Changing a minibinder against a Tsukamurella DUF222 protein

A tryptophan, with its broad indole ring, was the most distinctive residue of this site on a DUF222 domain-containing protein from Tsukamurella. It lay on a largely helical surface, among small hydrophobic side chains and several charged ones. All structures and binding effects described here were inferred by computation, and none was observed in an experiment.

The target, possibly one domain of the full protein: MEEDGGVGEDRPPDGGVVDLLCSMERQRCRTVFEQYRLAVELLRQRVCERVAAGLPQERWQQGVAAEVGLALRMSQHAAARLLARGVELEKNLPHTRTRLREGDLSPEAIPVIVGGLAHL

The starting binder, 92 residues long: MSKKAQKTYNELIAPFNDIAAKMAAIREALKDGSLSEKDAAKGRKRLAKLERKYEAYGDLIFEIVINADDPDFDFDGKVQEMKDSMEKSKND

Co-folded model of the target and the binder:
Amino acid sequence: MEEDGGVGEDRPPDGGVVDLLCSMERQRCRTVFEQYRLAVELLRQRVCERVAAGLPQERWQQGVAAEVGLALRMSQHAAARLLARGVELEKNLPHTRTRLREGDLSPEAIPVIVGGLAHL
Amino acid sequence: MSKKAQKTYNELIAPFNDIAAKMAAIREALKDGSLSEKDAAKGRKRLAKLERKYEAYGDLIFEIVINADDPDFDFDGKVQEMKDSMEKSKND
């Protein structure tokens, strides 16, 4: 099979374009879910390391947002917000988390859902 | 950290550190290269079992940390859930 994707793009049949758009959006949702999951996993790993090292509670989460920011090429501030949303998905929003994982919820809905619930 | 969260954490930290120490000892023995292949295989099997326990304790500690300020969080229930999970692994 030659490489026909990308620059020389295949033309889908009529009626298939919407299905392909849905498929691509679902994959984007799963990728964003994995970014949240891995950001939280990094936090878990650092906390466990620092607990085992006997560090005080103030140090357990320090610097993790900066690591996330470097990995995802975003500011520390944006990374801190992403990490906080990931934690909220774990703590309080298991149904929302599952919908994002399965590609059934737009990633743009996550900040809205988390921000709206912060006032309850 | 809430009083409940701190109490639960205090009960877990000693076993967590004990598991870590045992893993470190086995890793050092395996690295040393002095073990027979039979003893090295037993060491790797024990290490894998300890790694699963360490991960379970670590997950629970993390859950305590991220829920530390929630007065309604069921810390005792989560401890029991971890223990039940590890008991199922033992039987298999």

In the starting model, the binder's first helix laid Tyr9 against target Val51 and Trp60, and Phe16 against target Cys48, Val51 and Ala52. Its second helix brought Ile61, Phe62, Val65 and Ile66 to the surface running from target Val40 to Lys91. Each variant was made from the best design so far and compared with it, and every change names a binder residue.

Variant 1. With Lys83Gln in the binder, predicted affinity for the target held about level. This third-helix position had no lasting contact with the target as either lysine or glutamine, so removing its charge apparently mattered little. The starting design was retained.

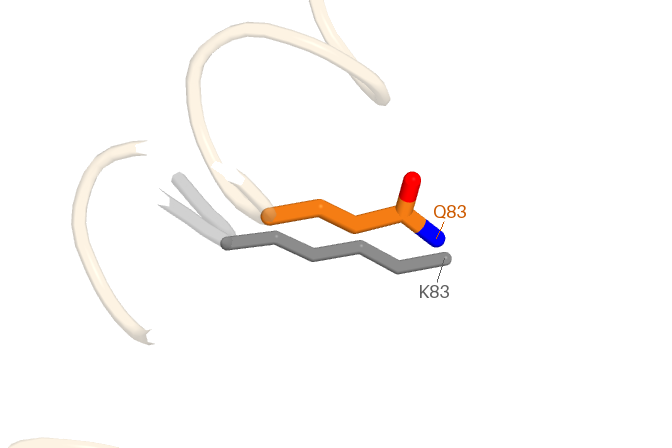
Lys83Gln, with no target residue near enough to draw; close-ups show old side chains in gray, new ones in orange and target residues in blue. Throughout, dashed lines are the polar contacts of just the one model drawn; only those that persist from model to model count as bonds in the text.

Variant 2. The Phe16Ile mutant looked like a large step backward in predicted binding. The phenyl ring had covered target Cys48, Val51 and Ala52, whereas with isoleucine the binder could not be placed reliably. Both residues are hydrophobic, so this patch probably needed the reach and flat face of the ring. Phe16 stayed.

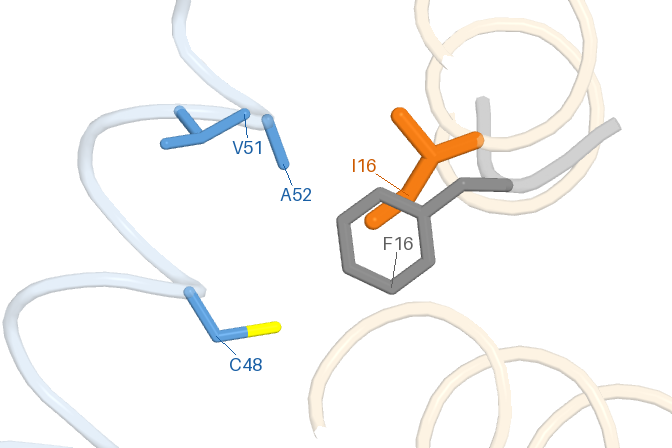
Phe16Ile beside target Cys48, Val51 and Ala52.

Variant 3. What Tyr57Phe/Glu63Arg/Asp69Gln did was boost predicted binding. On the second helix, Glu63 had made no persistent contact, but Arg63 formed a salt bridge with target Glu90. Positions 57 and 69 stayed off the target before and after. Replacing a like charge with an opposite one was a plausible explanation, though no variant isolated it. All three changes were carried forward.

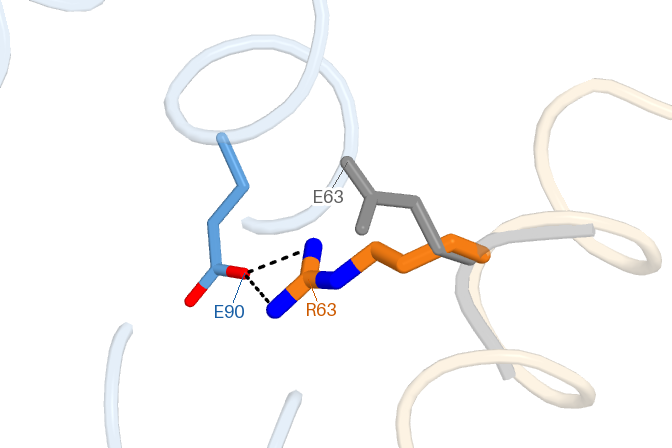
Glu63Arg beside target Glu90.

Variant 4. For Gln6Val/Ile13Phe/Phe16Leu, binding was expected to fall sharply. Along the first helix, Gln6 had grazed target Gln57, Ile13 had grazed Val51, and Phe16 had rested on Val51 and Ala52. The variant gave no trustworthy arrangement of the complex. Losing the ring at 16 echoed variant 2, but the other changes could also have contributed, and the set was dropped.

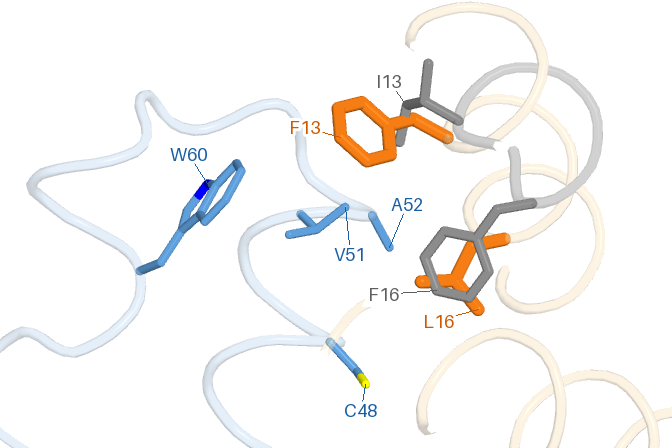
Phe16Leu and Ile13Phe with target Cys48, Val51, Ala52 and Trp60.

Variant 5. On this prediction, Glu55His made binding little different. Glu55, on the second helix, had formed a salt bridge with target Arg44, while histidine kept no regular contact. Exposed ion pairs often contribute little because water competes for both partners, which may have applied here. Glu55 remained.

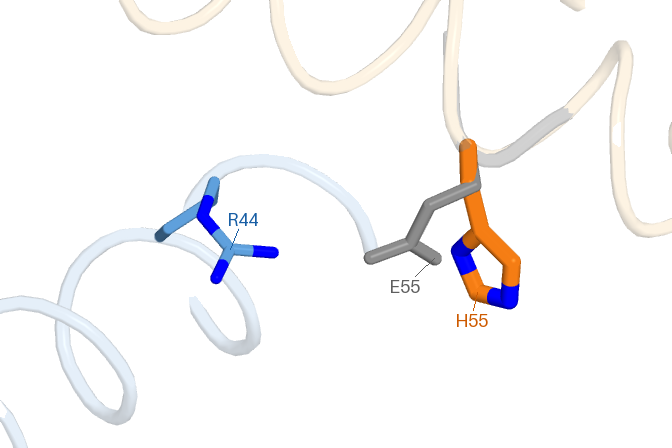
Glu55His beside target Arg44.

Variant 6. When Asn17Trp/Glu55Trp/Ile66Trp went into the binder, predicted affinity fell steeply. Asn17 had skimmed target Val51 and Ala52, whereas Trp17 lay on Cys48 and Glu49. Trp55 only brushed Arg44, ending the salt bridge, and Trp66 still met Val87 and Lys91 but lost the backbone hydrogen bond to Lys91. The binder sat differently, suggesting that the added bulk did not fit the original arrangement. None was kept.

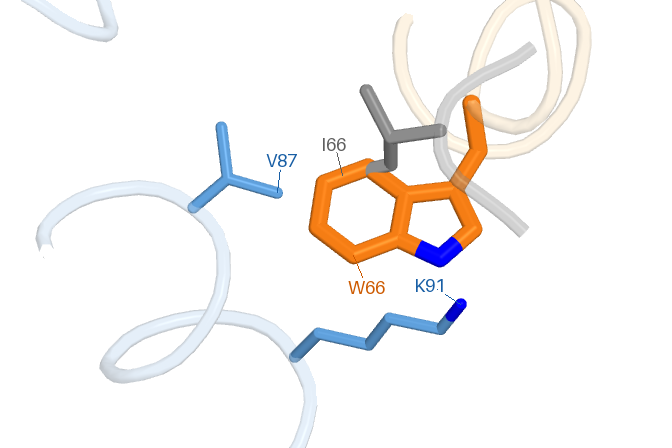
Ile66Trp with target Val87 and Lys91.

Variant 7. The Phe62Tyr mutant looked like a step backward in the prediction. Phe62, on the second helix, had nestled against target Val40, Leu43, Arg44 and Val47, and tyrosine kept all but Val40. Binder Val65 gained contact with Val47, while binder Asn67 left Lys91. The added hydroxyl probably suited this mostly nonpolar hollow poorly, and Phe62 stayed.

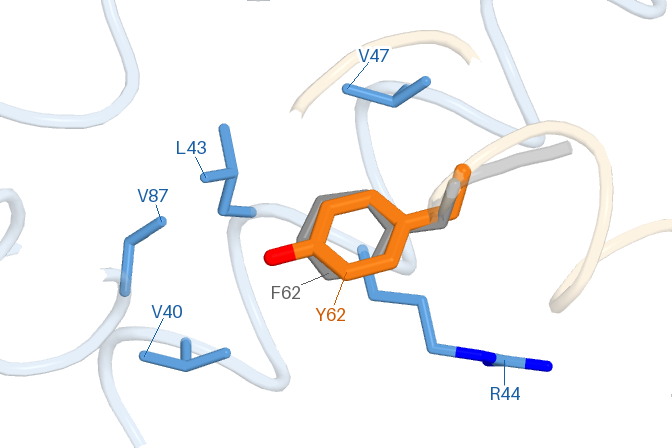
Phe62Tyr among target Val40, Leu43, Arg44, Val47 and Val87.

Variant 8. What Asn17Gln did was boost predicted binding greatly. From the first helix, asparagine had only skimmed target Val51 and Ala52. Glutamine hydrogen-bonded to the Val51 backbone and settled against Ala52, although binder Met1 lost contact with Gln57. One extra methylene seemingly brought the amide within reach of a main-chain partner. This became the best design so far.

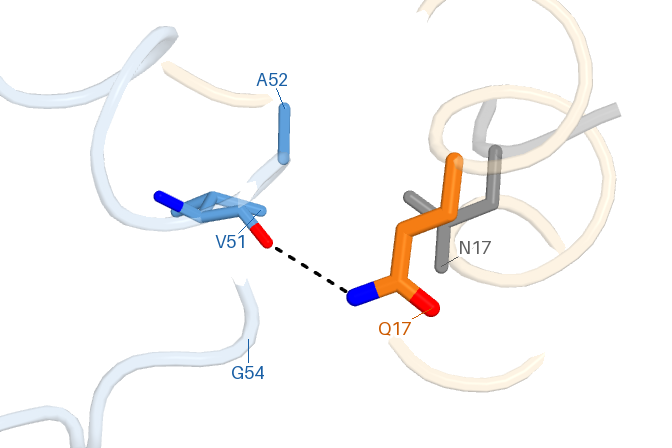
Asn17Gln with target Val51, Ala52 and Gly54.

Variant 9. For Ile61Ala, binding was expected to fall a long way. Ile61 had pressed on target Val51 from the second helix, and alanine no longer reached it. Binder Gln17 also switched its hydrogen bond from the backbone of Val51 to that of Ala52. The shorter side chain probably left a gap in the hydrophobic core of the interface, and Ile61 was retained.

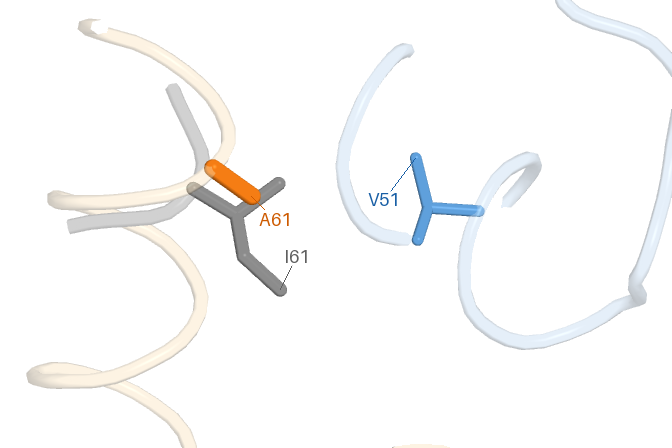
Ile61Ala beside target Val51.

Variant 10. On this prediction, Tyr9Glu/Phe16Leu/Glu55Ile made binding much weaker. Tyr9 had covered target Val51 and Trp60, but glutamate merely brushed Gln57 and Trp60. Leu16 kept Val51 and Ala52 while losing Cys48, and Ile55 could not form the salt bridge to Arg44. New contact between binder Ile13 and Trp60 did not compensate. Removing both aromatic rings from a nonpolar surface was the likely cost, and the set was discarded.

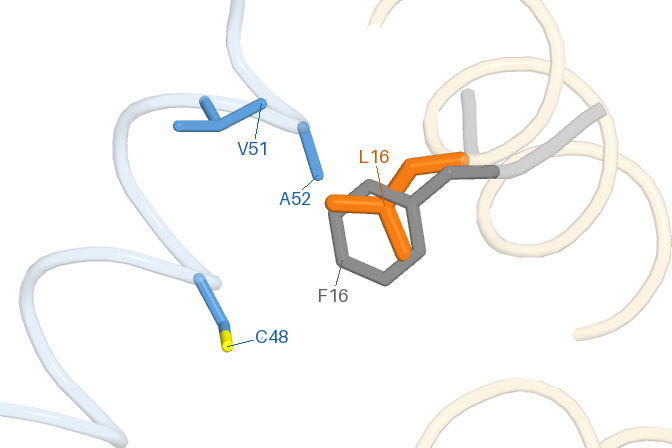
Phe16Leu with target Cys48, Val51 and Ala52.

Variant 11. With Gln17Met/Ile61Val/Ile66Thr in the binder, predicted affinity dropped sharply. No dependable complex emerged, so the new contacts were unknown. Methionine lacked the amide that had bonded to target Val51, valine shortened another side chain resting on Val51, and threonine brought a hydroxyl to the position facing Val87 and Lys91. Any of these could have hurt, and none was kept.

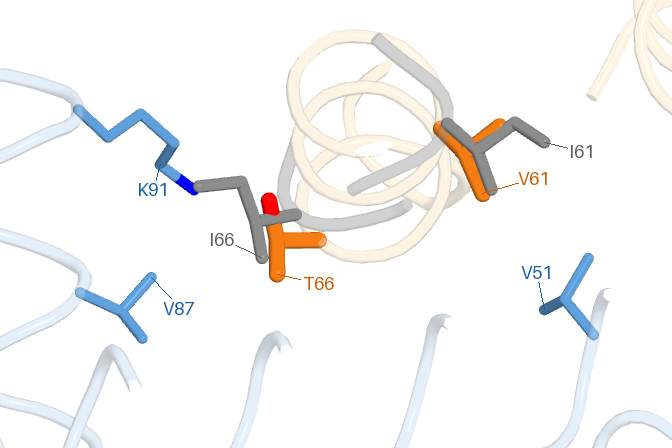
Ile66Thr and Ile61Val with target Val51, Val87 and Lys91.

Variant 12. The Ile13Tyr/Glu55Asp/Asn67Asp mutant looked like a setback for predicted binding. Tyr13 lay against target Val51 and Trp60, where isoleucine had only grazed Val51. However, Asp55 and Asp67 made just glancing contact with Arg44 and Lys91, their predecessors' partners. Binder Asp59 picked up Arg44, but Arg63 lost Glu90 and Ile66 stopped resting on Lys91. Those losses may have outweighed the new ring contact, and the set was dropped.

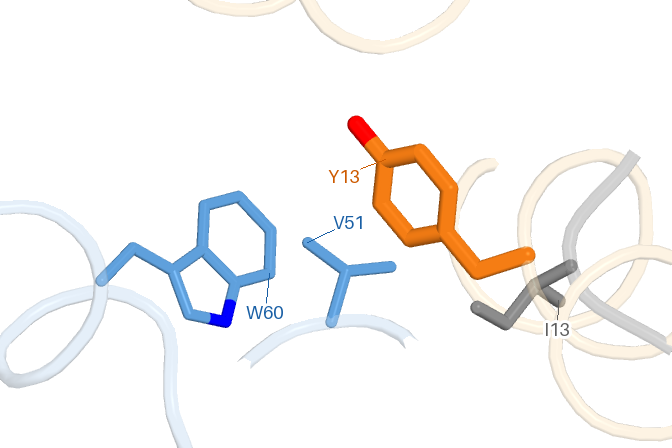
Ile13Tyr with target Val51 and Trp60.

Variant 13. What Glu55Gln/Phe62Leu/Arg63Phe did was reduce predicted binding. Gln55 traded the salt bridge to target Arg44 for a hydrogen bond. Leu62 kept Leu43 and Arg44 but lost Val40 and Val47, and Phe63 found nothing to replace the Glu90 bridge. Binder Met1 and Val65 gained contacts with target Gln57 and Gln61, respectively. Since variant 5 had tolerated losing Glu55, positions 62 and 63 were the likelier causes. None was kept.

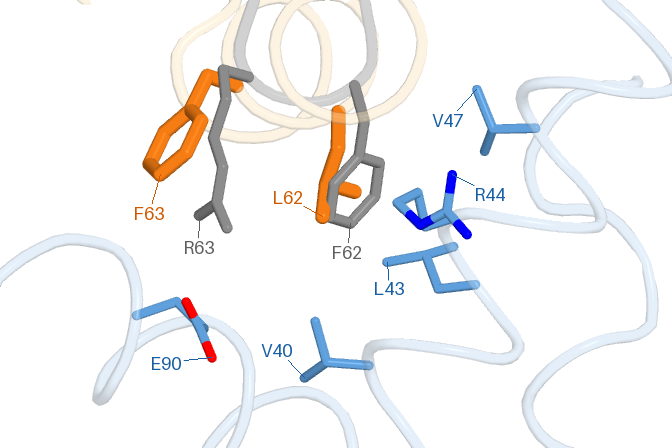
Phe62Leu and Arg63Phe with target Val40, Leu43, Arg44, Val47 and Glu90.

Variant 14. For Ile66Ser, binding was expected to fall. Serine preserved the backbone hydrogen bond to target Lys91 but gave up isoleucine's packing against Val87 and Lys91, and binder Arg63 lost its bridge to Glu90. Lysine's long hydrocarbon stem makes a useful nonpolar surface, which a small polar residue probably could not cover. Ile66 stayed.

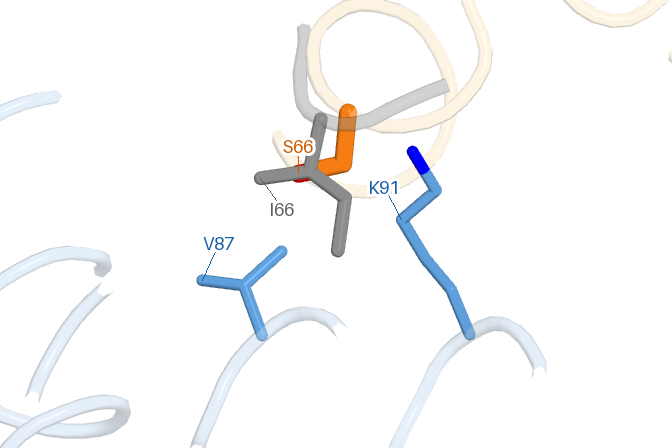
Ile66Ser with target Val87 and Lys91.

Variant 15. On this prediction, Tyr9Leu/Ile61Gly/Ile66Arg made binding far weaker. The binder's placement was too uncertain to assign new contacts. Leucine removed the ring from target Val51 and Trp60, glycine removed another side chain from Val51, and arginine put a positive charge at the position facing Lys91. Variant 9 suggested that truncating position 61 might have been damaging enough alone. The set was discarded.

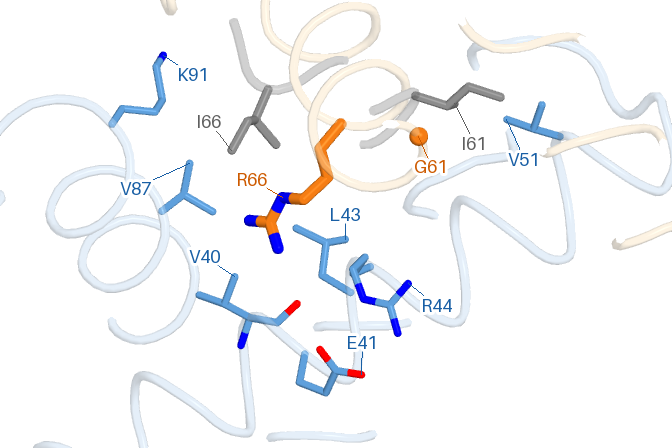
Ile66Arg and Ile61Gly, laid onto the earlier design's pose, with target residues including Arg44, Val51, Val87 and Lys91.

Variant 16. When Met1His/Arg63Gly/Val65Ala went into the binder, predicted affinity fell. Met1, at the binder's tip, had lain on target Trp60, and histidine did not, though Ala65 still reached that ring as valine had. Gly63 lost the Glu90 bridge, while binder Asp59 gained one to Arg44. Glycine also tends to destabilize helices, so several explanations were possible. None was carried forward.

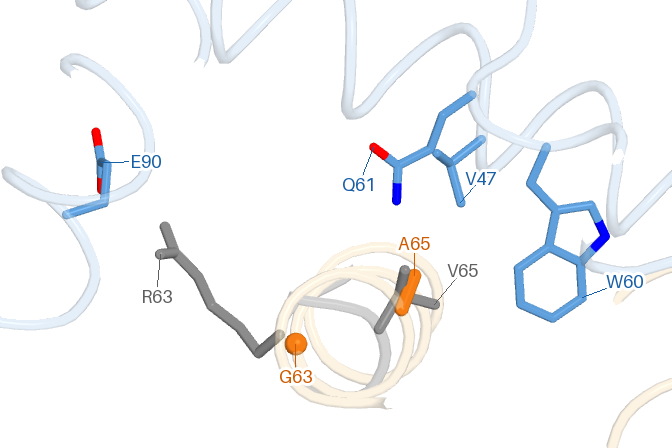
Val65Ala and Arg63Gly with target Val47, Trp60, Gln61 and Glu90.

Variant 17. The Ala20Tyr mutant looked like a wash in the prediction. On the first helix, alanine had just grazed target Ala52, and tyrosine rested against it more fully. A ring at this edge of the interface perhaps buried too little surface to matter. Ala20 remained.

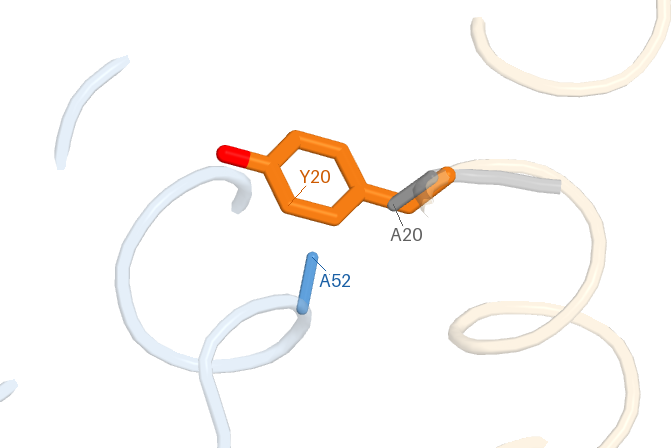
Ala20Tyr beside target Ala52.

Variant 18. What Gly58Gln did was reduce predicted binding. Gly58, on the second helix, had lightly touched target Arg44 and Cys48. Glutamine leaned on Cys48 and binder Asp59 bridged to Arg44, but binder Phe16 lost its own contact with Cys48. The larger residue may have crowded a spot better left to the ring, and Gly58 stayed.

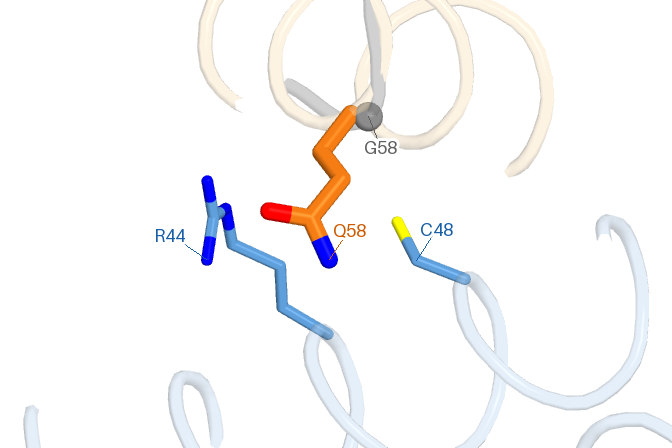
Gly58Gln with target Arg44 and Cys48.

Variant 19. For Arg44Lys/Glu55Ala/Ala56Ser, binding was expected to hold roughly steady. Binder positions 44 and 56, both on the second helix, stayed clear of the target throughout. Ala55 only grazed the target's own Arg44, so that salt bridge again seemed dispensable, as in variant 5. The changes were not adopted.

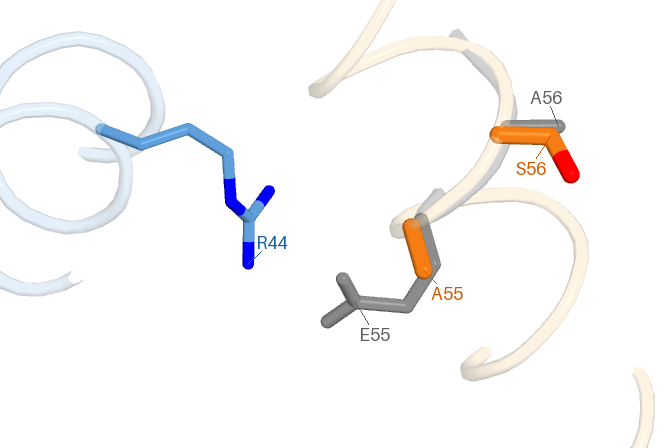
Glu55Ala and Ala56Ser with target Arg44.

The best design overall was variant 8, carrying Asn17Gln/Tyr57Phe/Glu63Arg/Asp69Gln. It was predicted to bind far better than the start, with a confidently modelled interface.

Its sequence: MSKKAQKTYNELIAPFQDIAAKMAAIREALKDGSLSEKDAAKGRKRLAKLERKYEAFGDLIFRIVINAQDPDFDFDGKVQEMKDSMEKSKND

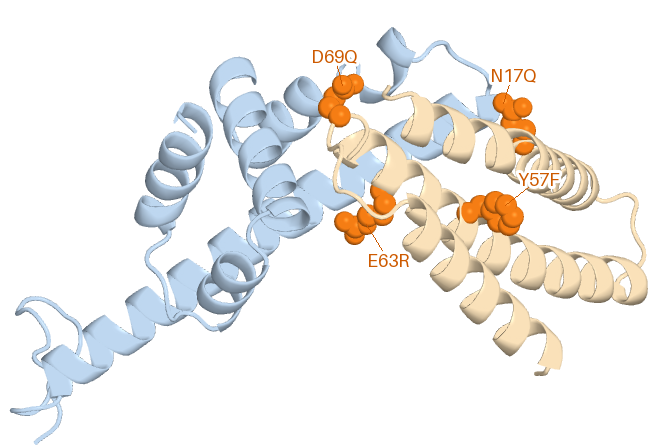
The final complex, with the target in pale blue, the binder in pale orange and side chains that differ from the start as orange spheres.

The predictions favored close hydrophobic cover of target Val51 and its neighbors: phenylalanine at binder position 16, isoleucine at 61 and, on the evidence of combined changes only, tyrosine at 9 reaching to Trp60. Along the second helix they favored phenylalanine at 62, against target Val40, Leu43, Arg44 and Val47, and isoleucine at 66, against Val87 and Lys91.

Among polar residues, the clearest predicted preference was glutamine at binder position 17, long enough to reach the target's Val51 backbone. Arginine at 63, opposite target Glu90, also appeared useful, although it was never changed alone. The bridge from binder Glu55 to target Arg44 seemed optional, and a ring at binder position 20 added little. The things to avoid, as modelled, were shrinking the binder's hydrophobic side chains at 16, 61 and 66, adding a hydroxyl to its ring at 62, crowding position 58 and introducing several bulky residues at once.